# Reading an Interface One Mutation at a Time: A Nanobody Against an OmpR/PhoB-Type Domain

## The target and its site

The target was an OmpR/PhoB-type domain-containing protein from Actinomycetes, possibly shown here as a single domain of a longer protein. Domains of this family typically bind DNA.

Target sequence: MRVRLLGALEVLDDDGAPVAVAGARVRALLAVLALQPGRLVPADRLVDALWEDGPPANAANALQTLVKRLRAALGRSGAVLWRDGGYVLGVERRRSTPTCSPH

The binder was a nanobody, a single antibody domain that reaches its target mainly through three loops, CDR1, CDR2 and CDR3. Residues in both chains are numbered sequentially along the sequences shown.

Starting binder sequence: QVQLQESGGGLVQAGGSLRLSCAASGIPVDLWNAAWYRQTPGKQRERIAIIDIKGKINYVDSVKGRFTISRDDAKNTMYLQMNSLIPEDTAVYYCNLQDFDGNPDDEFWGRGTQVTVSS

The site combined small residues with positive charge. The target's Ala20, Ala22 and Gly23 lay in a loop that led into a helix carrying Ala24, Arg25 and Val26. A second helical surface offered Asn61, Thr65, Leu66, Lys68, Arg69 and Ala72, and the target's Trp51 and Pro56 sat in loops at the edge.

In the starting model, the binder met the two arginines with acidic CDR3 residues: Asp99 formed a salt bridge with Arg69, and Asp101 formed one with Arg25. Binder Asp106 lay against Gly23, and its side chain hydrogen-bonded to the backbone of Ala24 and Arg25. From CDR1, Ile27 touched Ala22, Leu31 covered Lys68 and Arg69, and Trp32 rested on Gly23 and Arg69. Ile53 in CDR2 touched Thr65.

Nothing here was measured at the bench: the structures and the effects on binding are all computational predictions. Each candidate below was compared with the template, meaning the best design so far. It is worth pausing at each mutation to guess the result.

## Asp106 in CDR3 and the neighboring CDR1 loop

The first candidate carried aspartate 106 to asparagine, and it was computed to be strongly unfavorable. In the template, the Asp106 side chain touched the target's Gly23 and hydrogen-bonded to the backbone of Ala24 and Arg25. With Asn106, the model could not settle on a reliable placement, so no new contacts can be read. Asparagine is close to aspartate in size but has no charge, which suggests that the negative charge mattered beside Arg25. The template was kept.

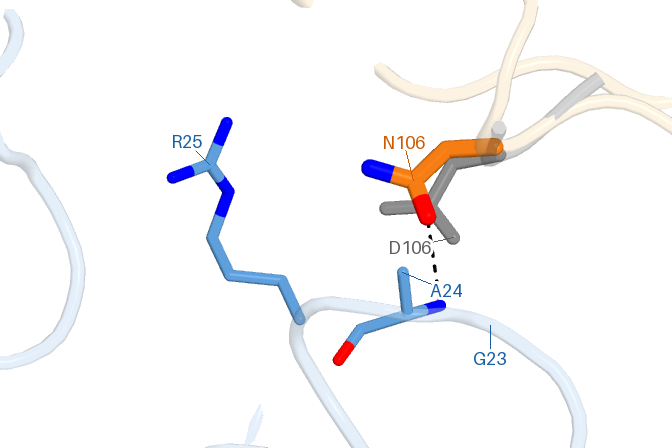
Close-up of aspartate 106 to asparagine, with the old side chain in gray, the new one in orange and the target's Gly23, Ala24 and Arg25 in blue. The close-ups each come from a single predicted structure, whose polar contacts are dashed; the text goes by what most predictions agree on, which may be fewer bonds.

The next candidate combined tryptophan 32 to tyrosine with asparagine 103 to glycine. Together they were predicted to weaken binding greatly, and the template did not change. Trp32 had rested on the target's Gly23 and Arg69, while Asn103, in CDR3, had made only marginal contact with Arg25. No dependable placement was found for the double mutant. Tyrosine is the smaller aromatic and may have covered less of the surface, but the pair does not show which mutation did the harm.

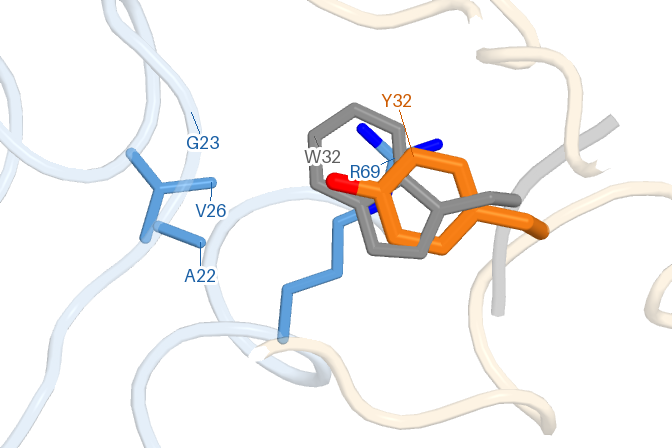
Close-up of tryptophan 32 to tyrosine, with the target's Ala22, Gly23, Val26 and Arg69.

Leucine 31 to isoleucine looks like a gentle swap, yet it was computed to be strongly unfavorable and was not carried forward. Leu31 had lain across the target's Lys68 and Arg69, and its backbone had hydrogen-bonded to Arg69. The model gave no trustworthy position for Ile31. Both side chains are greasy and equal in size but branch differently, so the likely inference is that this spot was sensitive to shape.

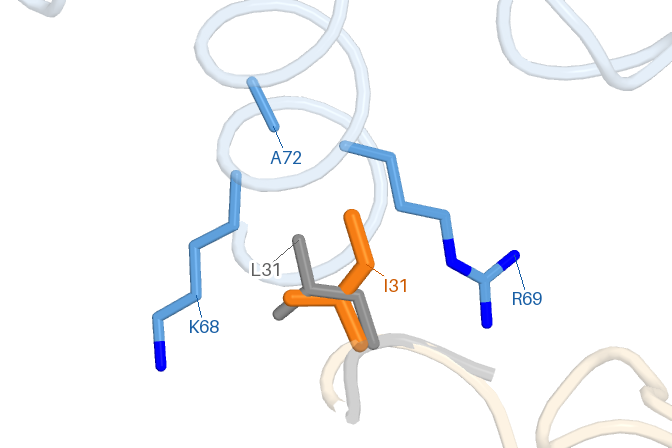
Close-up of leucine 31 to isoleucine, with the target's Lys68, Arg69 and Ala72.

Aspartate 106 to tryptophan was likewise predicted to weaken binding by a large margin, leaving the template in place. The mutation replaced a small acid, hydrogen-bonded to the backbone of the target's Ala24 and Arg25, with a bulky, uncharged ring system. Its placement was too uncertain to interpret. As with asparagine, the lost negative charge is a plausible cause.

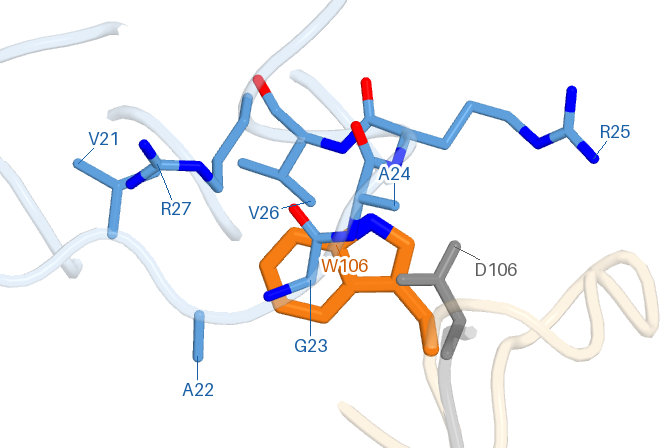
Close-up of aspartate 106 to tryptophan, laid onto the earlier design's pose, with the target's Val21, Ala22, Gly23, Ala24, Arg25, Val26 and Arg27.

## CDR3 acids facing Arg25, and Leu31 beside Arg69

Asparagine 103 to aspartate was computed to be neutral, so the template stood. Asn103 had only grazed the target's Arg25, whereas Asp103 lay against it and formed a salt bridge. At the same time, the binder's Asp101 lost its own salt bridge with Arg25. One acid seems to have taken over from another, which would explain the absence of a net gain.

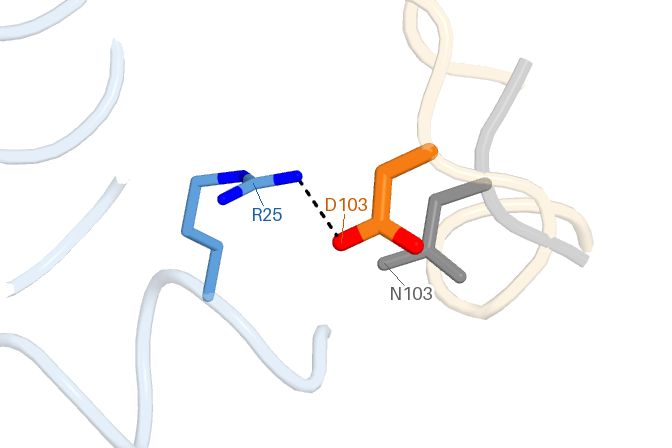
Close-up of asparagine 103 to aspartate, with the target's Arg25.

Leucine 31 to threonine was predicted to weaken binding greatly and was set aside. The template's leucine had covered the target's Lys68 and Arg69; for threonine, no placement could be relied on. Threonine is smaller and more polar, and so a poor copy of leucine's greasy shape.

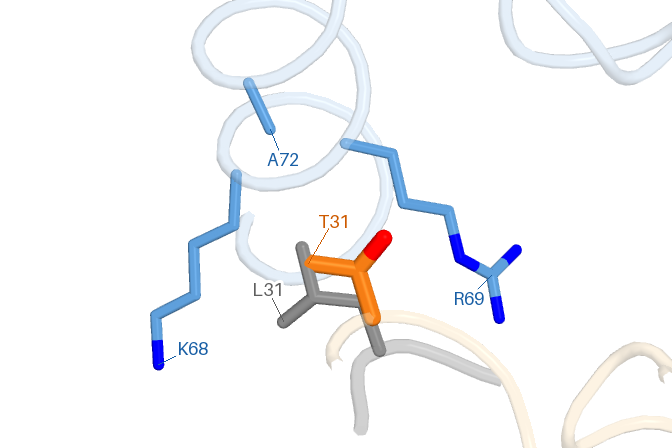
Close-up of leucine 31 to threonine, with the target's Lys68, Arg69 and Ala72.

Another candidate paired aspartate 101 to tryptophan with phenylalanine 108 to glycine. The combination was computed to be strongly unfavorable, and the template remained. Asp101 had formed a salt bridge with the target's Arg25, and Phe108 had lightly touched Ala22 and Gly23. Neither new residue was placed with confidence. One mutation removed a charge and the other an aromatic side chain, and the result cannot be divided between them.

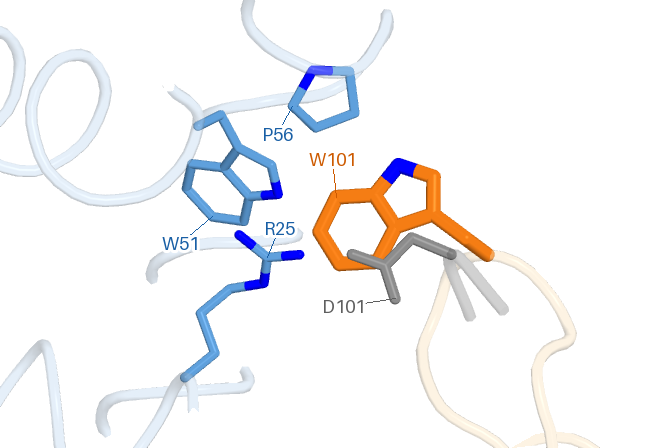
Close-up of aspartate 101 to tryptophan, laid onto the earlier design's pose, with the target's Arg25, Trp51 and Pro56.

Leucine 31 to tyrosine was then tried together with aspartate 106 to serine. This pair, too, was predicted to weaken binding by a wide margin, and neither mutation was kept. It altered the residue covering the target's Lys68 and Arg69 as well as the acid bonded to the backbone of Ala24 and Arg25. The model offered no firm placement for either replacement. Leucine's shape and aspartate's charge were lost at once, so their shares cannot be separated.

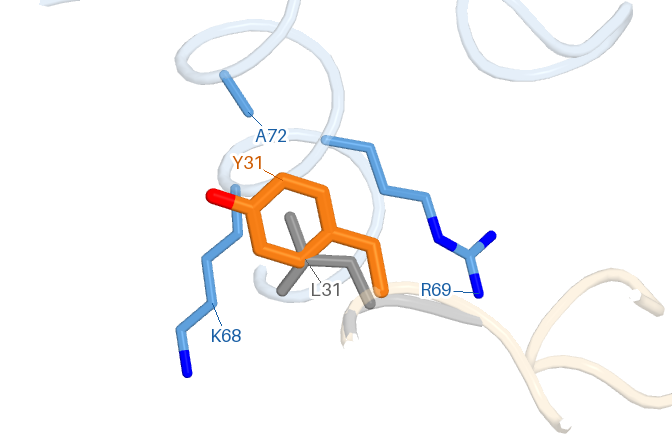
Close-up of leucine 31 to tyrosine, laid onto the earlier design's pose, with the target's Lys68, Arg69 and Ala72.

## CDR2 at Thr65, and CDR3 toward Trp51 and Ala24

Isoleucine 53 to arginine, in CDR2, was computed to make little difference, and the template was retained. Ile53 had touched the target's Thr65. Arg53 kept that contact and added a hydrogen bond to Thr65, but it also brought a positive charge close to the target's Arg69. Elsewhere, Trp32 gained contact with Ala22, while Asp101 lost its salt bridge with Arg25. The new hydrogen bond may have been offset by repulsion between like charges.

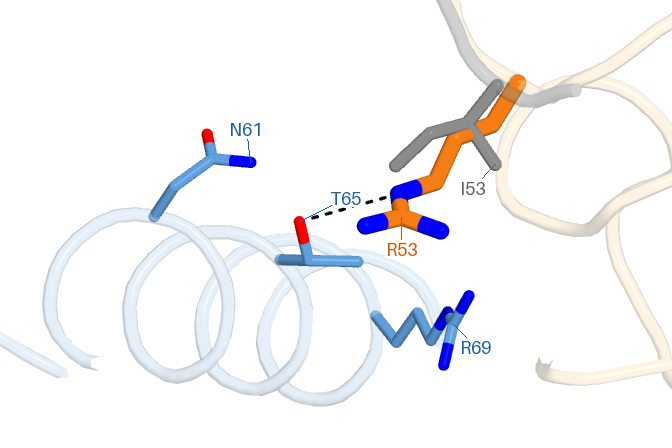
Close-up of isoleucine 53 to arginine, with the target's Asn61, Thr65 and Arg69.

Phenylalanine 100 to tyrosine was also predicted to leave binding about the same, so it was not adopted. Phe100, in CDR3, had held no steady contact with the target. Tyr100 hydrogen-bonded to the target's Trp51 and lay against Pro56 and Ala62, and the binder's Trp32 gained contact with Ala22. Tyrosine's hydroxyl makes the hydrogen bond chemically reasonable, but the richer contacts did not translate into a computed gain.

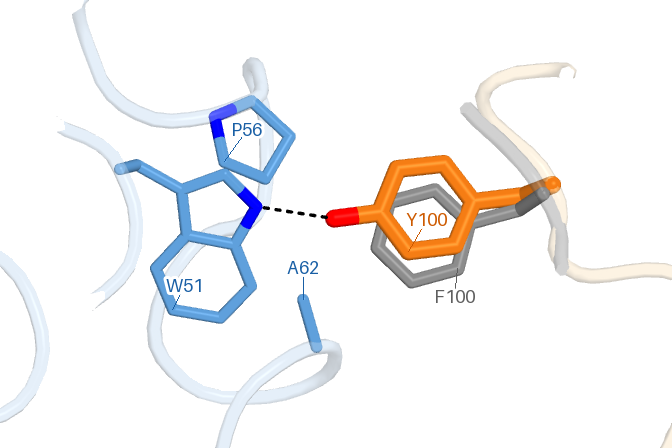
Close-up of phenylalanine 100 to tyrosine, with the target's Trp51, Pro56 and Ala62.

Aspartate 105 to glutamate was computed to be favorable, and this candidate became the new template. The mutation kept the negative charge and lengthened the side chain. Before and after, however, residue 105 made only slight contact with the target's Ala24, so the listed contacts do not explain the improvement.

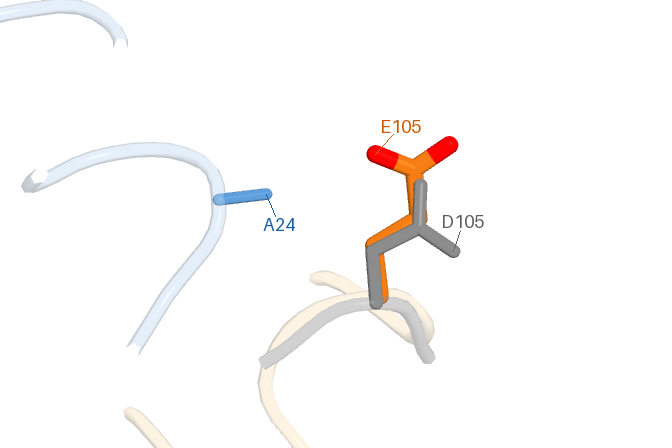
Close-up of aspartate 105 to glutamate, with the target's Ala24.

## Leu31 and Asp106 in the Glu105 template

With Glu105 in place, leucine 31 to phenylalanine was predicted to weaken binding greatly, and the template was unchanged. Leu31 had touched the target's Arg69 and hydrogen-bonded to it through its backbone. Phe31 had no reliable placement. Phenylalanine is greasy too, but larger and flat, which again points toward a need for leucine's particular shape.

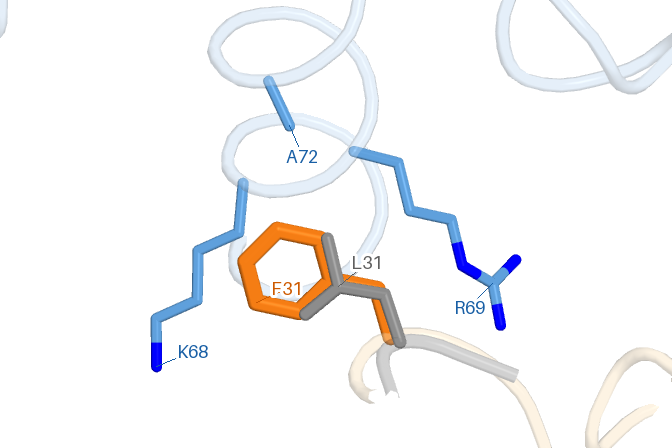
Close-up of leucine 31 to phenylalanine, with the target's Lys68, Arg69 and Ala72.

Aspartate 106 to glycine was computed to be strongly unfavorable and was rejected. In this template, Asp106 touched the target's Gly23 and Ala24 and hydrogen-bonded to the backbone of Ala24 and Arg25. Glycine has no side chain with which to replace either the bonds or the charge, and the model left its position unsettled.

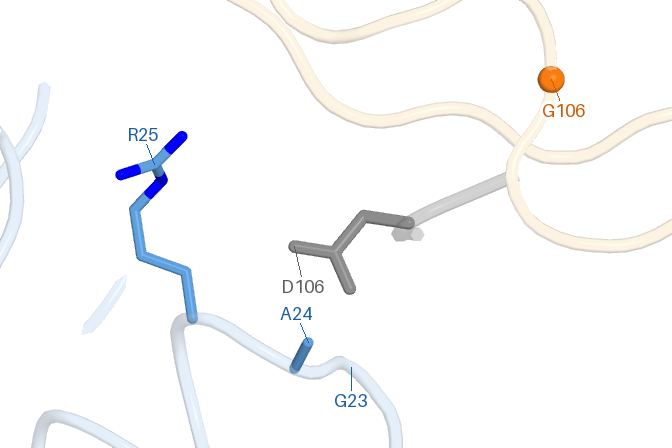
Close-up of aspartate 106 to glycine, laid onto the earlier design's pose, with the target's Gly23, Ala24 and Arg25.

Leucine 31 to isoleucine returned, this time alongside aspartate 106 to serine. The pair was predicted to weaken binding by a large margin, and the template held. Leu31's contacts with the target's Arg69 and Asp106's bonds to the backbone of Ala24 and Arg25 were both put at risk, and no confident arrangement replaced them. Isoleucine alone had fared just as poorly in the starting design, but serine's own contribution remains unknown.

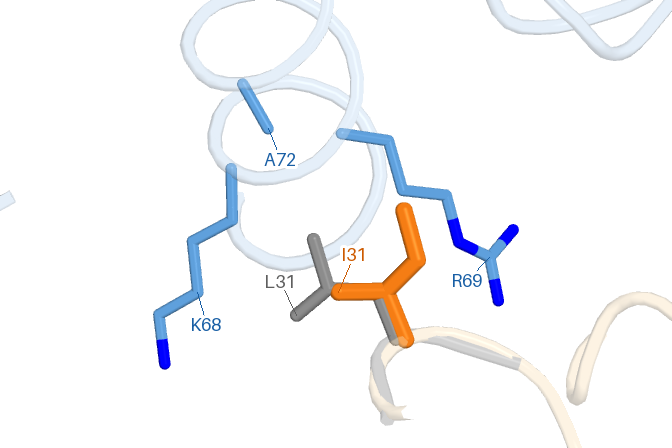
Close-up of leucine 31 to isoleucine, laid onto the earlier design's pose, with the target's Lys68, Arg69 and Ala72.

## The CDR3 stretch from residue 100 to residue 107

Glutamate 107 to glutamine was computed to be favorable and was carried into the template. It exchanged a negative side chain for a neutral one of similar size. Neither residue held a steady contact with the target, so the interface offers no direct explanation.

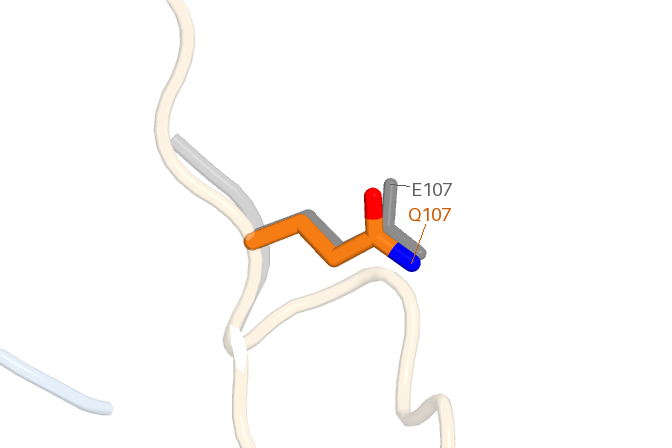
Close-up of glutamate 107 to glutamine, where no target residue is near enough to be drawn.

Asparagine 103 to serine was predicted to weaken binding, though less drastically than the mutations at Leu31 or Asp106, and the template was kept. Both the old and the new residue only skimmed the target's Arg25. The contacts therefore give no clear reason for the loss.

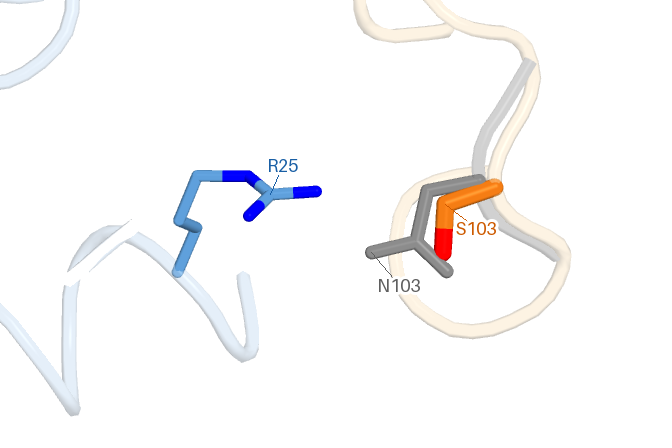
Close-up of asparagine 103 to serine, with the target's Arg25.

Phenylalanine 100 to tyrosine came back in combination with asparagine 103 to valine. The pair was predicted to strengthen binding, and both mutations entered the template. Phe100 had touched the target's Pro56 and Ala62; Tyr100 kept Pro56 and hydrogen-bonded to Trp51. Val103 gave up Asn103's marginal contact with Arg25. Elsewhere, Asp99 gained a salt bridge with Arg25, and Glu105 settled against Ala24. Tyrosine could supply both an aromatic face and a polar group at this edge, but valine 103 was never tested alone, so the gain belongs to the pair.

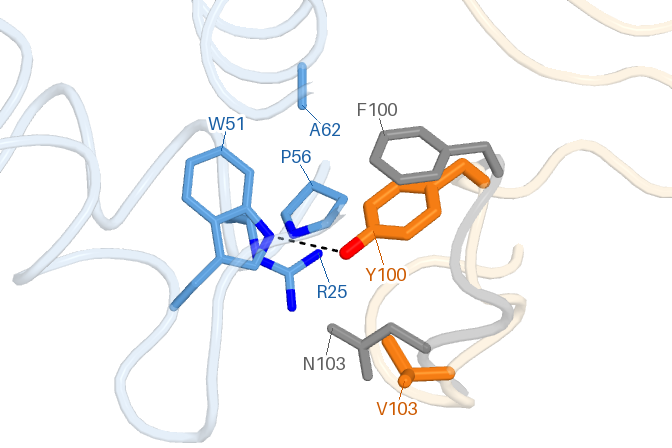
Close-up of phenylalanine 100 to tyrosine and asparagine 103 to valine, with the target's Arg25, Trp51, Pro56 and Ala62.

## Leu31 against Lys68 and Arg69

Leucine 31 to phenylalanine was tested again in the updated template. It was still computed to be strongly unfavorable, and leucine stayed. This time the model did show the new contacts: Phe31 kept Lys68, Arg69 and the backbone hydrogen bond to Arg69, and it added the target's Ala72. The contact list thus looked slightly richer while the prediction was much poorer, a mismatch that the contacts cannot explain.

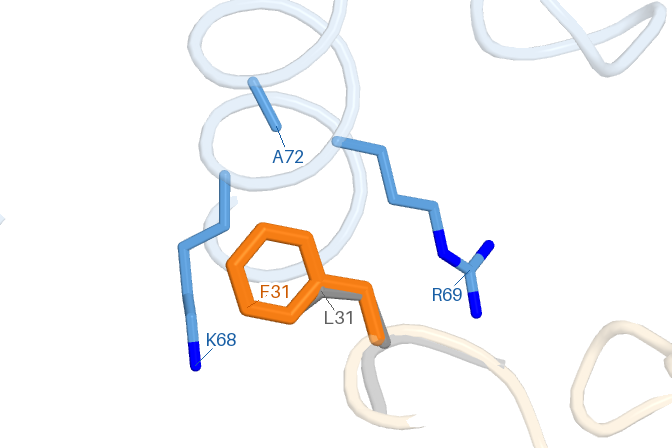
Close-up of leucine 31 to phenylalanine, with the target's Lys68, Arg69 and Ala72.

## The resulting design

The best design was therefore the template containing Tyr100, Val103, Glu105 and Gln107. It was predicted to bind far more favorably than the starting design.

Final binder sequence: QVQLQESGGGLVQAGGSLRLSCAASGIPVDLWNAAWYRQTPGKQRERIAIIDIKGKINYVDSVKGRFTISRDDAKNTMYLQMNSLIPEDTAVYYCNLQDYDGVPEDQFWGRGTQVTVSS

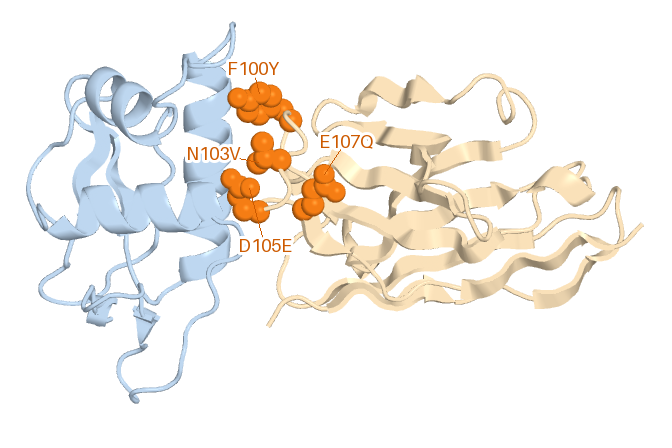
The whole final complex, with the target in pale blue, the binder in pale orange and the side chains that differ from the start shown as orange spheres.

## What this site wants from a binder

The predictions favored an acid at position 106, where aspartate reached the backbone of the target's Ala24 and Arg25. Asparagine, tryptophan and glycine each fared far worse there, and serine did so only in pairs. At position 31 they favored leucine over Lys68 and Arg69. Isoleucine, threonine and phenylalanine all failed to substitute, so greasiness alone was not enough; tyrosine was tried only beside a mutation at Asp106.

Acids at positions 99 and 101 suited the target's arginines, although Asp101's salt bridge disappeared in two candidates with little net effect. A new acid at 103 brought no gain, so adding negative charge was not a reliable route to improvement. Trp32 and Phe108 were best left alone on this evidence, with the caution that each was changed only in a pair.

At the edge, tyrosine 100 suited Trp51 and Pro56, but it came with a predicted gain only when joined by valine 103. Position 53 tolerated either isoleucine or arginine. Glutamate 105 and glutamine 107 were favored for reasons the contacts do not reveal, a reminder that residues with little or no direct contact can still matter to a prediction.